# Side-chain requirements of a nanobody at a helical site on a Phocaeicola protein

A protein surface that mixes oily and charged groups poses a chemical problem: a binder has to cover the former without stripping water from the latter and leaving them unpaired. The largely helical site considered here, on a polymerase beta nucleotidyltransferase domain-containing protein from Phocaeicola, presented such a mixture.

Target sequence: MFQYLKLVKSMLCLDECKAKLVSFKQCFGHEFGIKSIGIFGSVARQENREDSDLDIVVDIDNPTLSTMYTLKTVLTEMFHCEIDLVRFRSSLPPFLKQNIEKEAIYV

Starting nanobody: EVQLVESGGGLVQPGGSLTLSCAASGFTSSNYINAWYRQAPGKKRELVAFIAGESTTHYMDSVKGRFTISRDNAKNSVYLQMNSLRAEDTAVYYCAALDFDTLLLSWGQGTLVTVSS

Predicted structure:
């Protein structure tokens, strides 16, 4: 009994994720050139599990590769989970673009 | 309550160097970003650099290669090493921290850097 740690539910909560993104955009959005940032995928649908990634979509003017890697790294530290970061663009696969347009929750 | 106190500002000639320091106290967690902002007269406050975690850094383009941000967690201190200073670097420099657990954004009072002949 005392040998076993109680399973801790460490699931991402949509409202917490939104609050953290609001603060991030407010503090650093101008520097990164972020026009919009949102959550999609299982967290946005509230179907995520303990080990789910956090899917983030971003609309950024003229990002460099360095910009995108820095953004992903900071978000990973902020959320303590794997971040799937997608830059919204017209060349995305149609099903992905449709899913983002249908379900993304922007802050 | 979180407190941030800047020091190290002053008058320096073009091409010179300064080190800014920011002493932080009152944090209850280690999950935060530290940043330096600056505000020149008549301009909006702008991000200069930030540091997250142990080594994730970002710099605005105009200071890249000249400024270095660092953090000493044992001393709860953040530094901005400024080299090859230019007249356009003249501003009040502010230390800031965003605590990712509380979402509280805290500011220091600022330290003046003047780059002039």
């Amino acid at each position: 009994m005392f040998q076993y740690l109680k399973l801790v539910k460490s699931m991402l909560c949509l409202d917490e994720c939104k609050a953290k993104l609001v603060s991030f955009k407010q503090c650093f959005g101008h520097e990164f050139g972020i026009k919009s940032i949102g959550i999609f995928g299982s967290v946005a649908r509230q179907e995520n599990r303990e080990d789910s990634d956090l899917d983030i979509v971003v609309d950024i003017d003229n990002p460099t590769l360095s910009t995108m890697y820095t953004l992903k790294t900071v978000l990973t530290e902020m959320f303590h989970c794997e971040i799937d970061l997608v830059r919204f663009r017209s060349s995305l696969p149609p099903f992905l673009k449709q899913n983002i347009e249908k379900e993304a929750i922007y802050v | 309550e979180v407190q941030l106190v800047e020091s190290g500002g002053g008058l320096v000639q073009p091409g010179g160097s300064l080190t800014l320091s920011c002493a932080a106290s009152g944090f209850t967690s280690s999950n935060y970003i530290n940043a330096w902002y600056r505000q020149a007269p008549g301009k909006k406050r702008e991000l200069v650099a930030f540091i997250a975690g142990e080594s994730t850094t970002h710099y605005m383009d105009s200071v890249k290669g000249r400024f270095t941000i660092s953090r000493d967690n044992a001393k709860n201190s953040v530094y901005l090493q400024m080299n090859s200073l230019r007249a356009e670097d003249t501003a009040v420099y502010y230390c800031a921290a965003l605590d990712f657990d509380t979402l509280l954004l805290s500011w220091g009072q600022g330290t003046l850097v003047t780059v002039s002949s």

Every structure and binding outcome described here was predicted by computation, and none was measured. Residues are numbered sequentially along each chain, without an antibody numbering scheme. Each variant was compared with its parent, the best design up to that point, and its mutations were kept only where stated.

## The binding loops and the target helices

The first variant, N31Y/A52W, changed Asn31 in CDR1, which hydrogen-bonded to target His80, and Ala52 in CDR2, which grazed target Glu77. The modelled interaction became much weaker, and the nanobody could not be placed reliably. Tryptophan may have been too large for the space around alanine, although the two mutations were not separated.

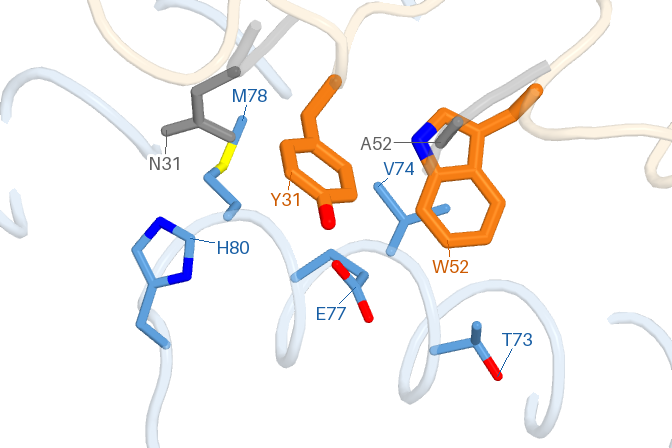
A52W and N31Y near target Glu77 and His80, with old side chains in gray, new ones in orange and target residues in blue. In every panel, a dashed line is a polar contact in that particular model; only those that persist from model to model count as bonds in the text.

I33M/F100V replaced Ile33 in CDR1, which rested on target Phe28, and Phe100 in CDR3, which lay against target Met78. The pair was expected to hurt. No dependable arrangement of the complex emerged, so contacts could not explain the loss.

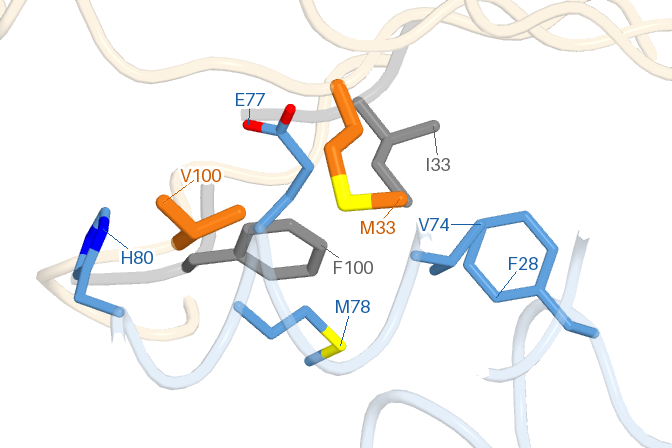
I33M and F100V near target Phe28, Val74 and Met78.

A52V/L98F enlarged both Ala52, at the fringe of target Glu77, and Leu98 in CDR3, which touched target Ser23 and Cys27. The modelled interaction grew stronger, and this variant became the parent. Val52 packed against Glu77, while Phe98 kept the leucine's partners and also reached target Phe28 and Met78. The ring plausibly filled a hydrophobic space between the helices, though valine may have contributed too.

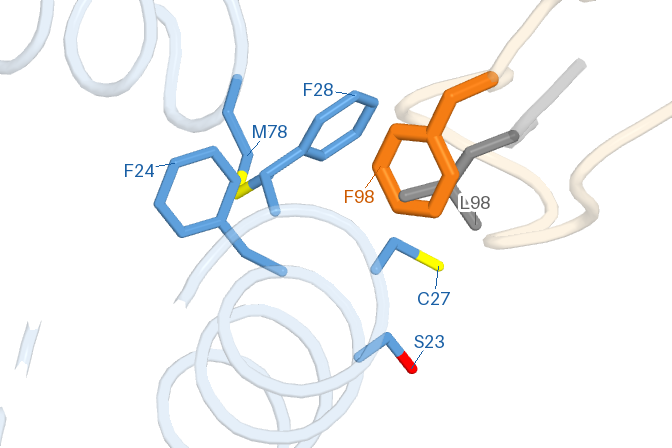
L98F among target Ser23, Cys27, Phe28 and Met78.

V52Q/G53N put amides in place of Val52 and Gly53, which met target Glu77 closely and marginally, respectively. A weaker modelled interaction resulted. The new residues met Glu77 much as before, but binder Phe100 lost its own contact with that glutamate, suggesting an indirect disturbance.

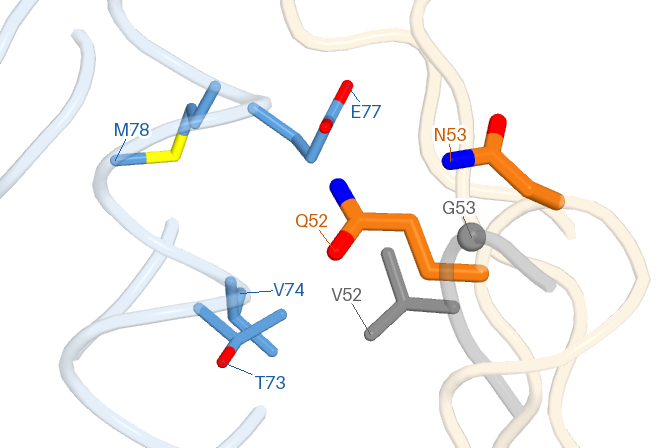
V52Q and G53N beside target Thr73 and Glu77.

In N31Y/I33L, the mutations fell on Asn31, hydrogen-bonded to target His80, and Ile33, in contact with target Phe28. Predicted binding was essentially unchanged, and the parent was retained. Tyr31 traded the hydrogen bond for packing against His80, and Leu33 stayed on Phe28. That tyrosine was tolerated here pointed to Trp52 as the likelier problem in the first variant.

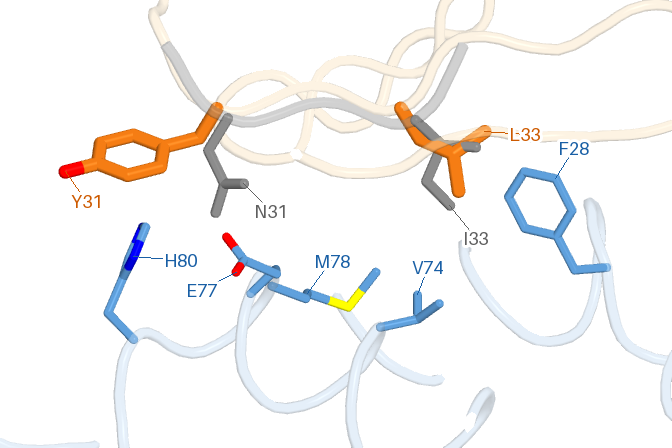
N31Y and I33L with target Phe28 and His80.

## CDR2, CDR3 and the surface around target Phe28

T57Y/F98T altered Thr57, which brushed target Thr70, and Phe98, which spanned target Ser23, Cys27, Phe28 and Met78. This was expected to hurt badly, and no credible binding geometry was found. Threonine was probably too short to replace the ring, although an effect of Tyr57 could not be excluded.

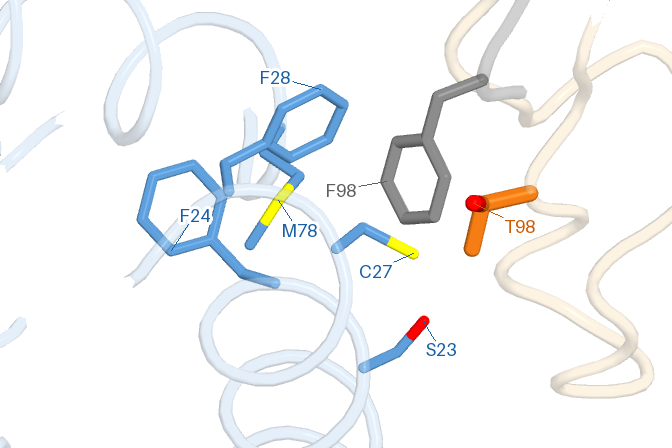
F98T facing target Cys27, Phe28 and Met78.

F98S/F100Y exchanged the same ring for serine and added a hydroxyl to Phe100, which lay on target Glu77 and Met78. The modelled interaction weakened sharply. With the nanobody's placement uncertain, loss of hydrophobic bulk at position 98 was a plausible but unconfirmed cause.

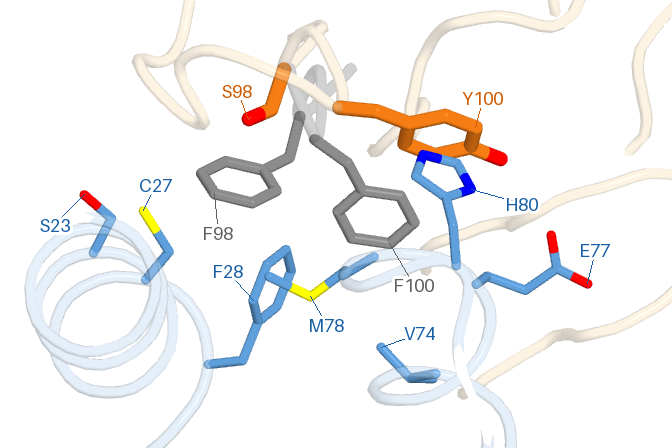
F98S and F100Y near target Phe28, Glu77 and Met78.

V52N/F98V replaced the valine on target Glu77 and the ring bridging target Phe28 and Met78. The outcome was a far weaker modelled interaction, without a trustworthy structure. Since valine is nonpolar, this suggested that position 98 needed reach as well as hydrophobicity, though Asn52 may have shared the blame.

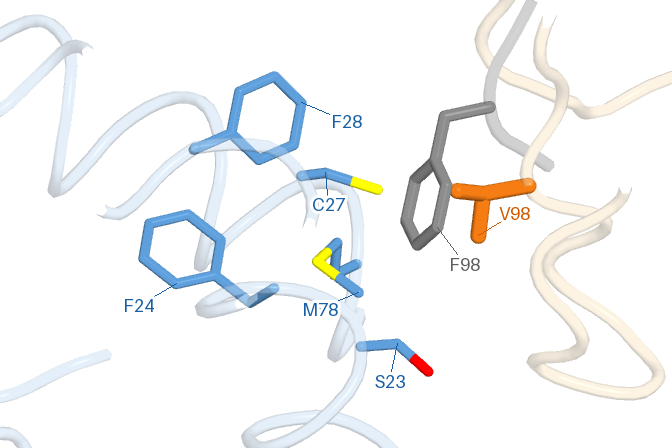
F98V opposite target Ser23, Phe28 and Met78.

T56S/F98M trimmed Thr56, which sat against target Thr73, and put a flexible chain in place of the bridging Phe98. These mutations were expected to hurt. Ser56 only skimmed target Thr73 and Glu77, and Met98 retained just target Ser23. Even a long nonpolar side chain apparently failed to reproduce the ring's broad coverage.

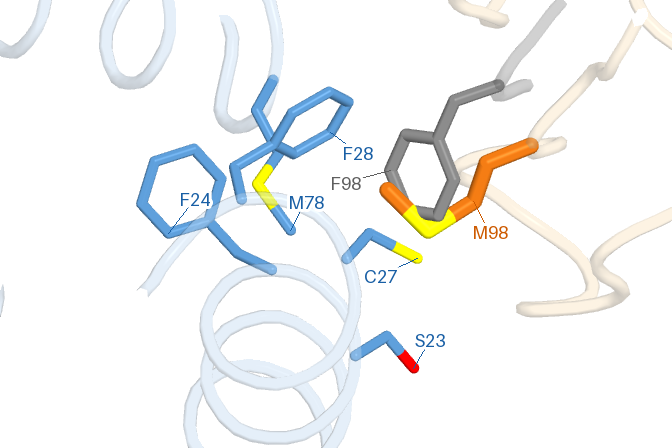
F98M with target Ser23, Cys27 and Phe28.

F50W/L103Y enlarged Phe50 in CDR2, nestled among target Phe28, Phe32, Thr70 and Val74, and Leu103 in CDR3, which touched target Ala19, Lys20 and Ser23. The modelled interaction got much weaker, leaving no reliable contacts to inspect. The space around Phe50 may have been too tight for tryptophan, but tyrosine could also have interfered.

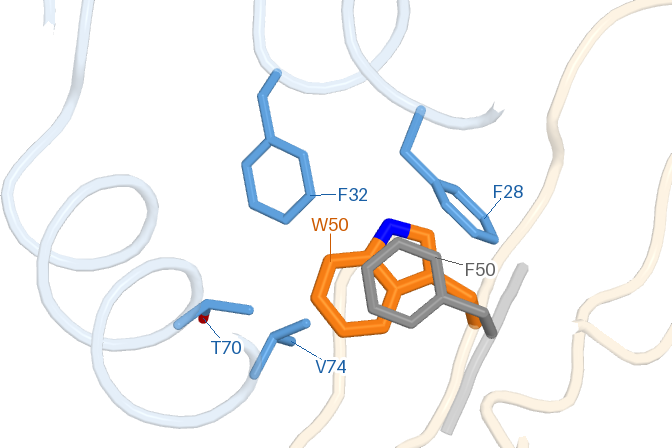
F50W among target Phe28, Phe32, Thr70 and Val74.

## The polar rim and the adjoining hydrophobic patch

D101N/L103F neutralized Asp101, which had no persistent partner, and made Leu103 aromatic where it met target Ala19, Lys20 and Ser23. Together they weakened the modelled interaction. Asn101 remained unengaged, and Phe103 kept Ala19 and Lys20 but lost Ser23, perhaps because a rigid ring fitted this stretch of helix less well.

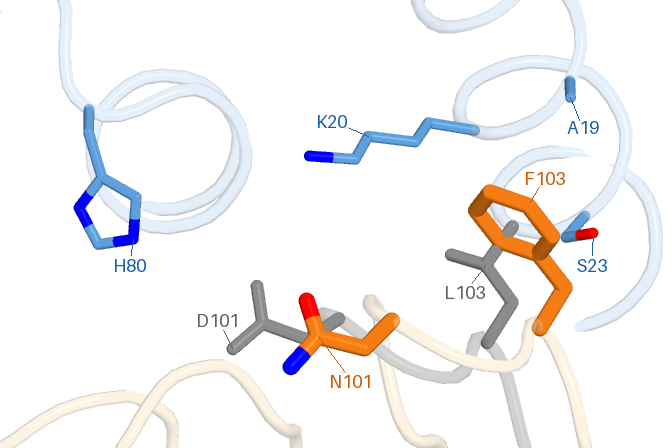
D101N and L103F near target Ala19, Lys20 and Ser23.

I33V/F100R shortened Ile33, on target Phe28, and introduced a positive charge at Phe100, on target Glu77 and Met78. The combination was expected to hurt. Val33 still touched Phe28, while Arg100 packed against and hydrogen-bonded to target His80 instead of pairing with Glu77. Binder Phe98 lost target Cys27 and Phe28, a cost that the new bond probably did not repay.

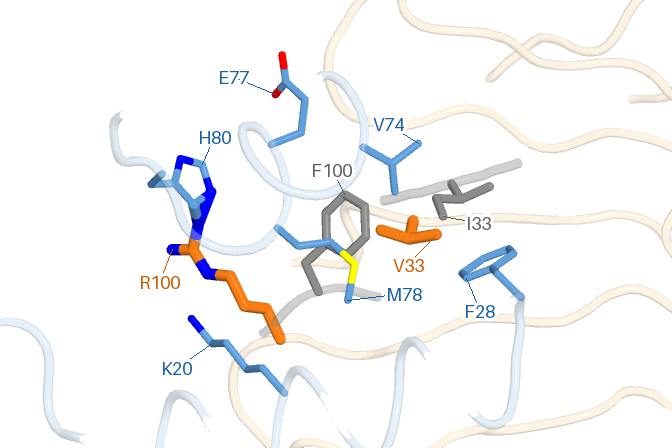
I33V and F100R with target Phe28, Glu77 and His80.

N31R/I33L changed Asn31, the partner of target His80, and Ile33, the neighbour of target Phe28. The modelled interaction strengthened, and both mutations were carried forward. Arg31 hydrogen-bonded to the backbone of target Glu77 and Met78, despite lying near the like charge of target Lys20, and Leu33 touched target Val74 as well as Phe28. Because N31Y/I33L had made no difference, arginine was the likely source of the gain. Its side chain is well suited to the carbonyls exposed at the end of a helix.

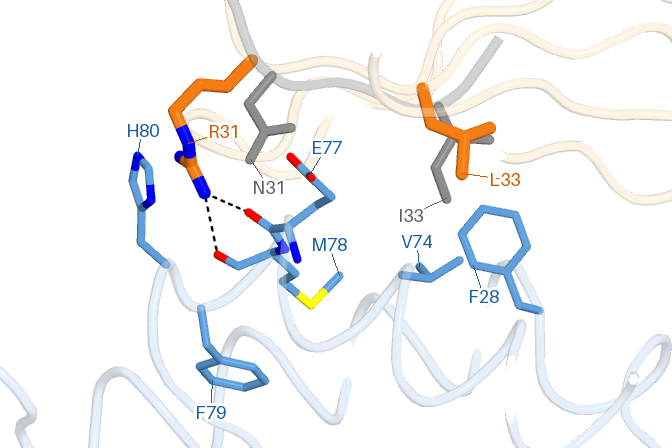
N31R and I33L near target Phe28, Val74, Glu77 and Met78.

L33Y/F98N replaced Leu33, on target Phe28 and Val74, and Phe98, now on target Cys27, Phe28 and Met78. Relative to the new parent, the modelled interaction was weaker. Tyr33 covered Cys27 and Phe28, and Asn98 hydrogen-bonded to target Ser23. Binder Leu103 regained target Ala19, but binder Phe100 lost Val74. A ring at position 33 seemingly could not make up for the one removed at 98.

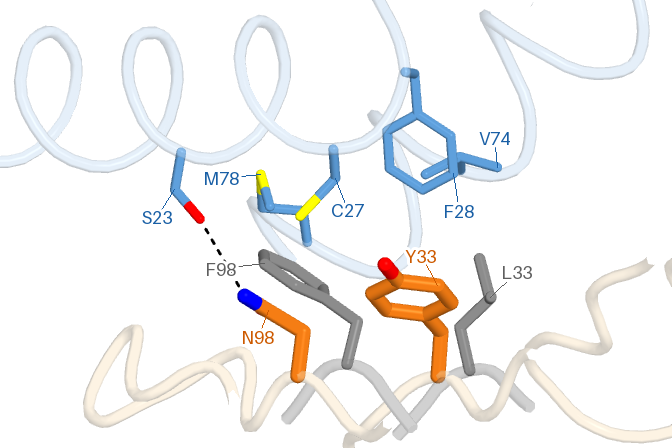
L33Y and F98N beside target Ser23, Cys27 and Phe28.

F50M/F98R exchanged both rings flanking target Phe28: Phe50, which also met target Phe32, Thr70 and Val74, and Phe98, which also met target Cys27 and Met78. The exchange was expected to hurt. Met50 held only Phe32, and Arg98 kept Cys27 and Phe28 but not Met78. Other contacts rearranged, including a new salt bridge from binder Arg31 to target Glu77, but the gains apparently did not offset the reduced hydrophobic packing.

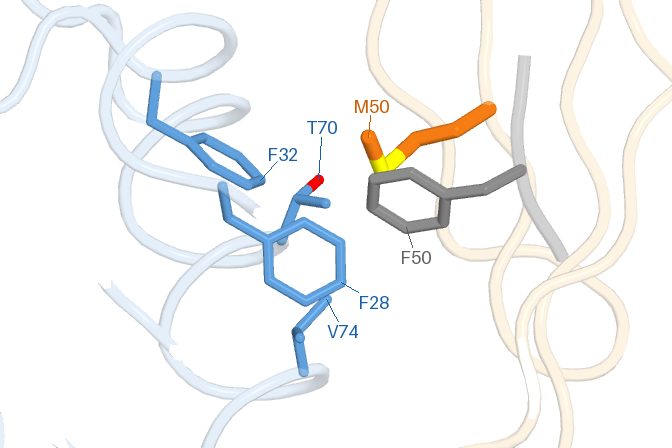
F50M with target Phe28, Phe32, Thr70 and Val74.

F100L/L103A reduced Phe100, which lay across target Val74, Glu77 and Met78, and Leu103, on target Lys20 and Ser23. This pair was expected to help, and the variant became the parent. Leu100 touched only Glu77, while Ala103 stayed against Lys20 and hydrogen-bonded to Ser23 through its backbone. Binder Arg31 gained a salt bridge with Glu77 and a hydrogen bond to target His80, and binder Tyr37 bonded to the backbone of target Cys27, although binder Val52 left Glu77. Smaller side chains may have let these polar groups settle into place, but neither mutation was tested alone.

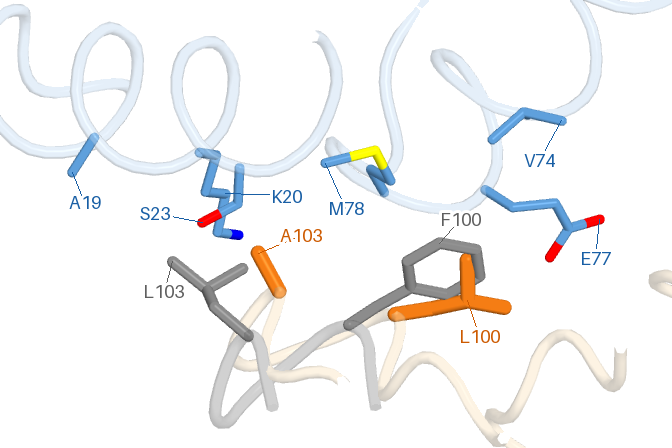
F100L and L103A near target Lys20, Ser23 and Glu77.

R31G/L100I removed the Arg31 side chain, which engaged target Glu77 and His80, and moved the branch point of Leu100, also on Glu77. The modelled interaction became far weaker. Gly31 made no lasting contact, Ile100 met target Met78, and the nanobody shifted, separating its Leu33 from target Val74 and its Phe50 from target Thr70. Loss of the arginine anchor was the likeliest cause, though isoleucine may have added to it.

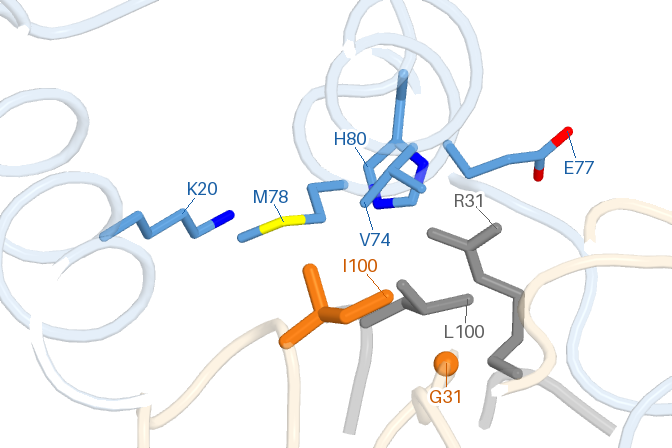
R31G and L100I with target Glu77, Met78 and His80.

## The interface as a whole

The best design carried N31R/I33L/A52V/L98F/F100L/L103A. Its modelled interaction was much stronger than that of the starting nanobody, and its interface was predicted with moderate confidence.

Final nanobody: EVQLVESGGGLVQPGGSLTLSCAASGFTSSRYLNAWYRQAPGKKRELVAFIVGESTTHYMDSVKGRFTISRDNAKNSVYLQMNSLRAEDTAVYYCAAFDLDTALLSWGQGTLVTVSS

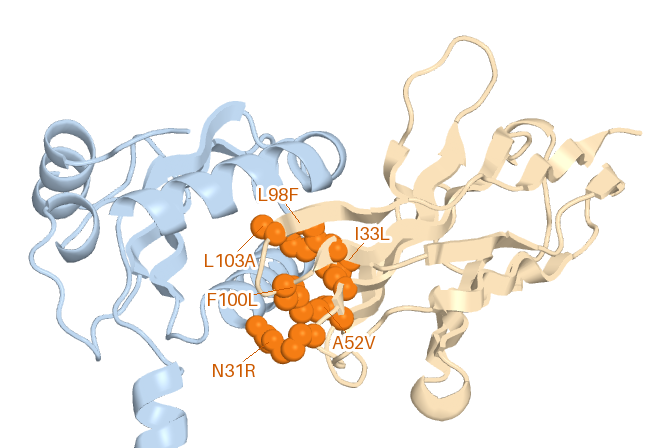
The final complex, with the target in pale blue, the binder in pale orange and side chains that differ from the start as orange spheres.

The predictions favored a hydrophobic centre built around target Phe28, with phenylalanines at binder positions 50 and 98 and an aliphatic residue such as leucine at 33. Binder Tyr37, Leu47, His58 and Leu105 supported this centre but were never varied. At the rim, they favored arginine at binder position 31, reaching target Glu77 and His80, and the smaller pairing of leucine at 100 with alanine at 103.

The changes to avoid were all inferred from paired mutations. They were any of the tested replacements for Phe98, tryptophan or methionine at 50, bulky or amide side chains at 52, aromatic rings at 103, and glycine at 31. Overall, the models preferred closely fitted rings in the centre, a long cationic hydrogen-bond donor at the helix end, and modest bulk where CDR3 met the rim.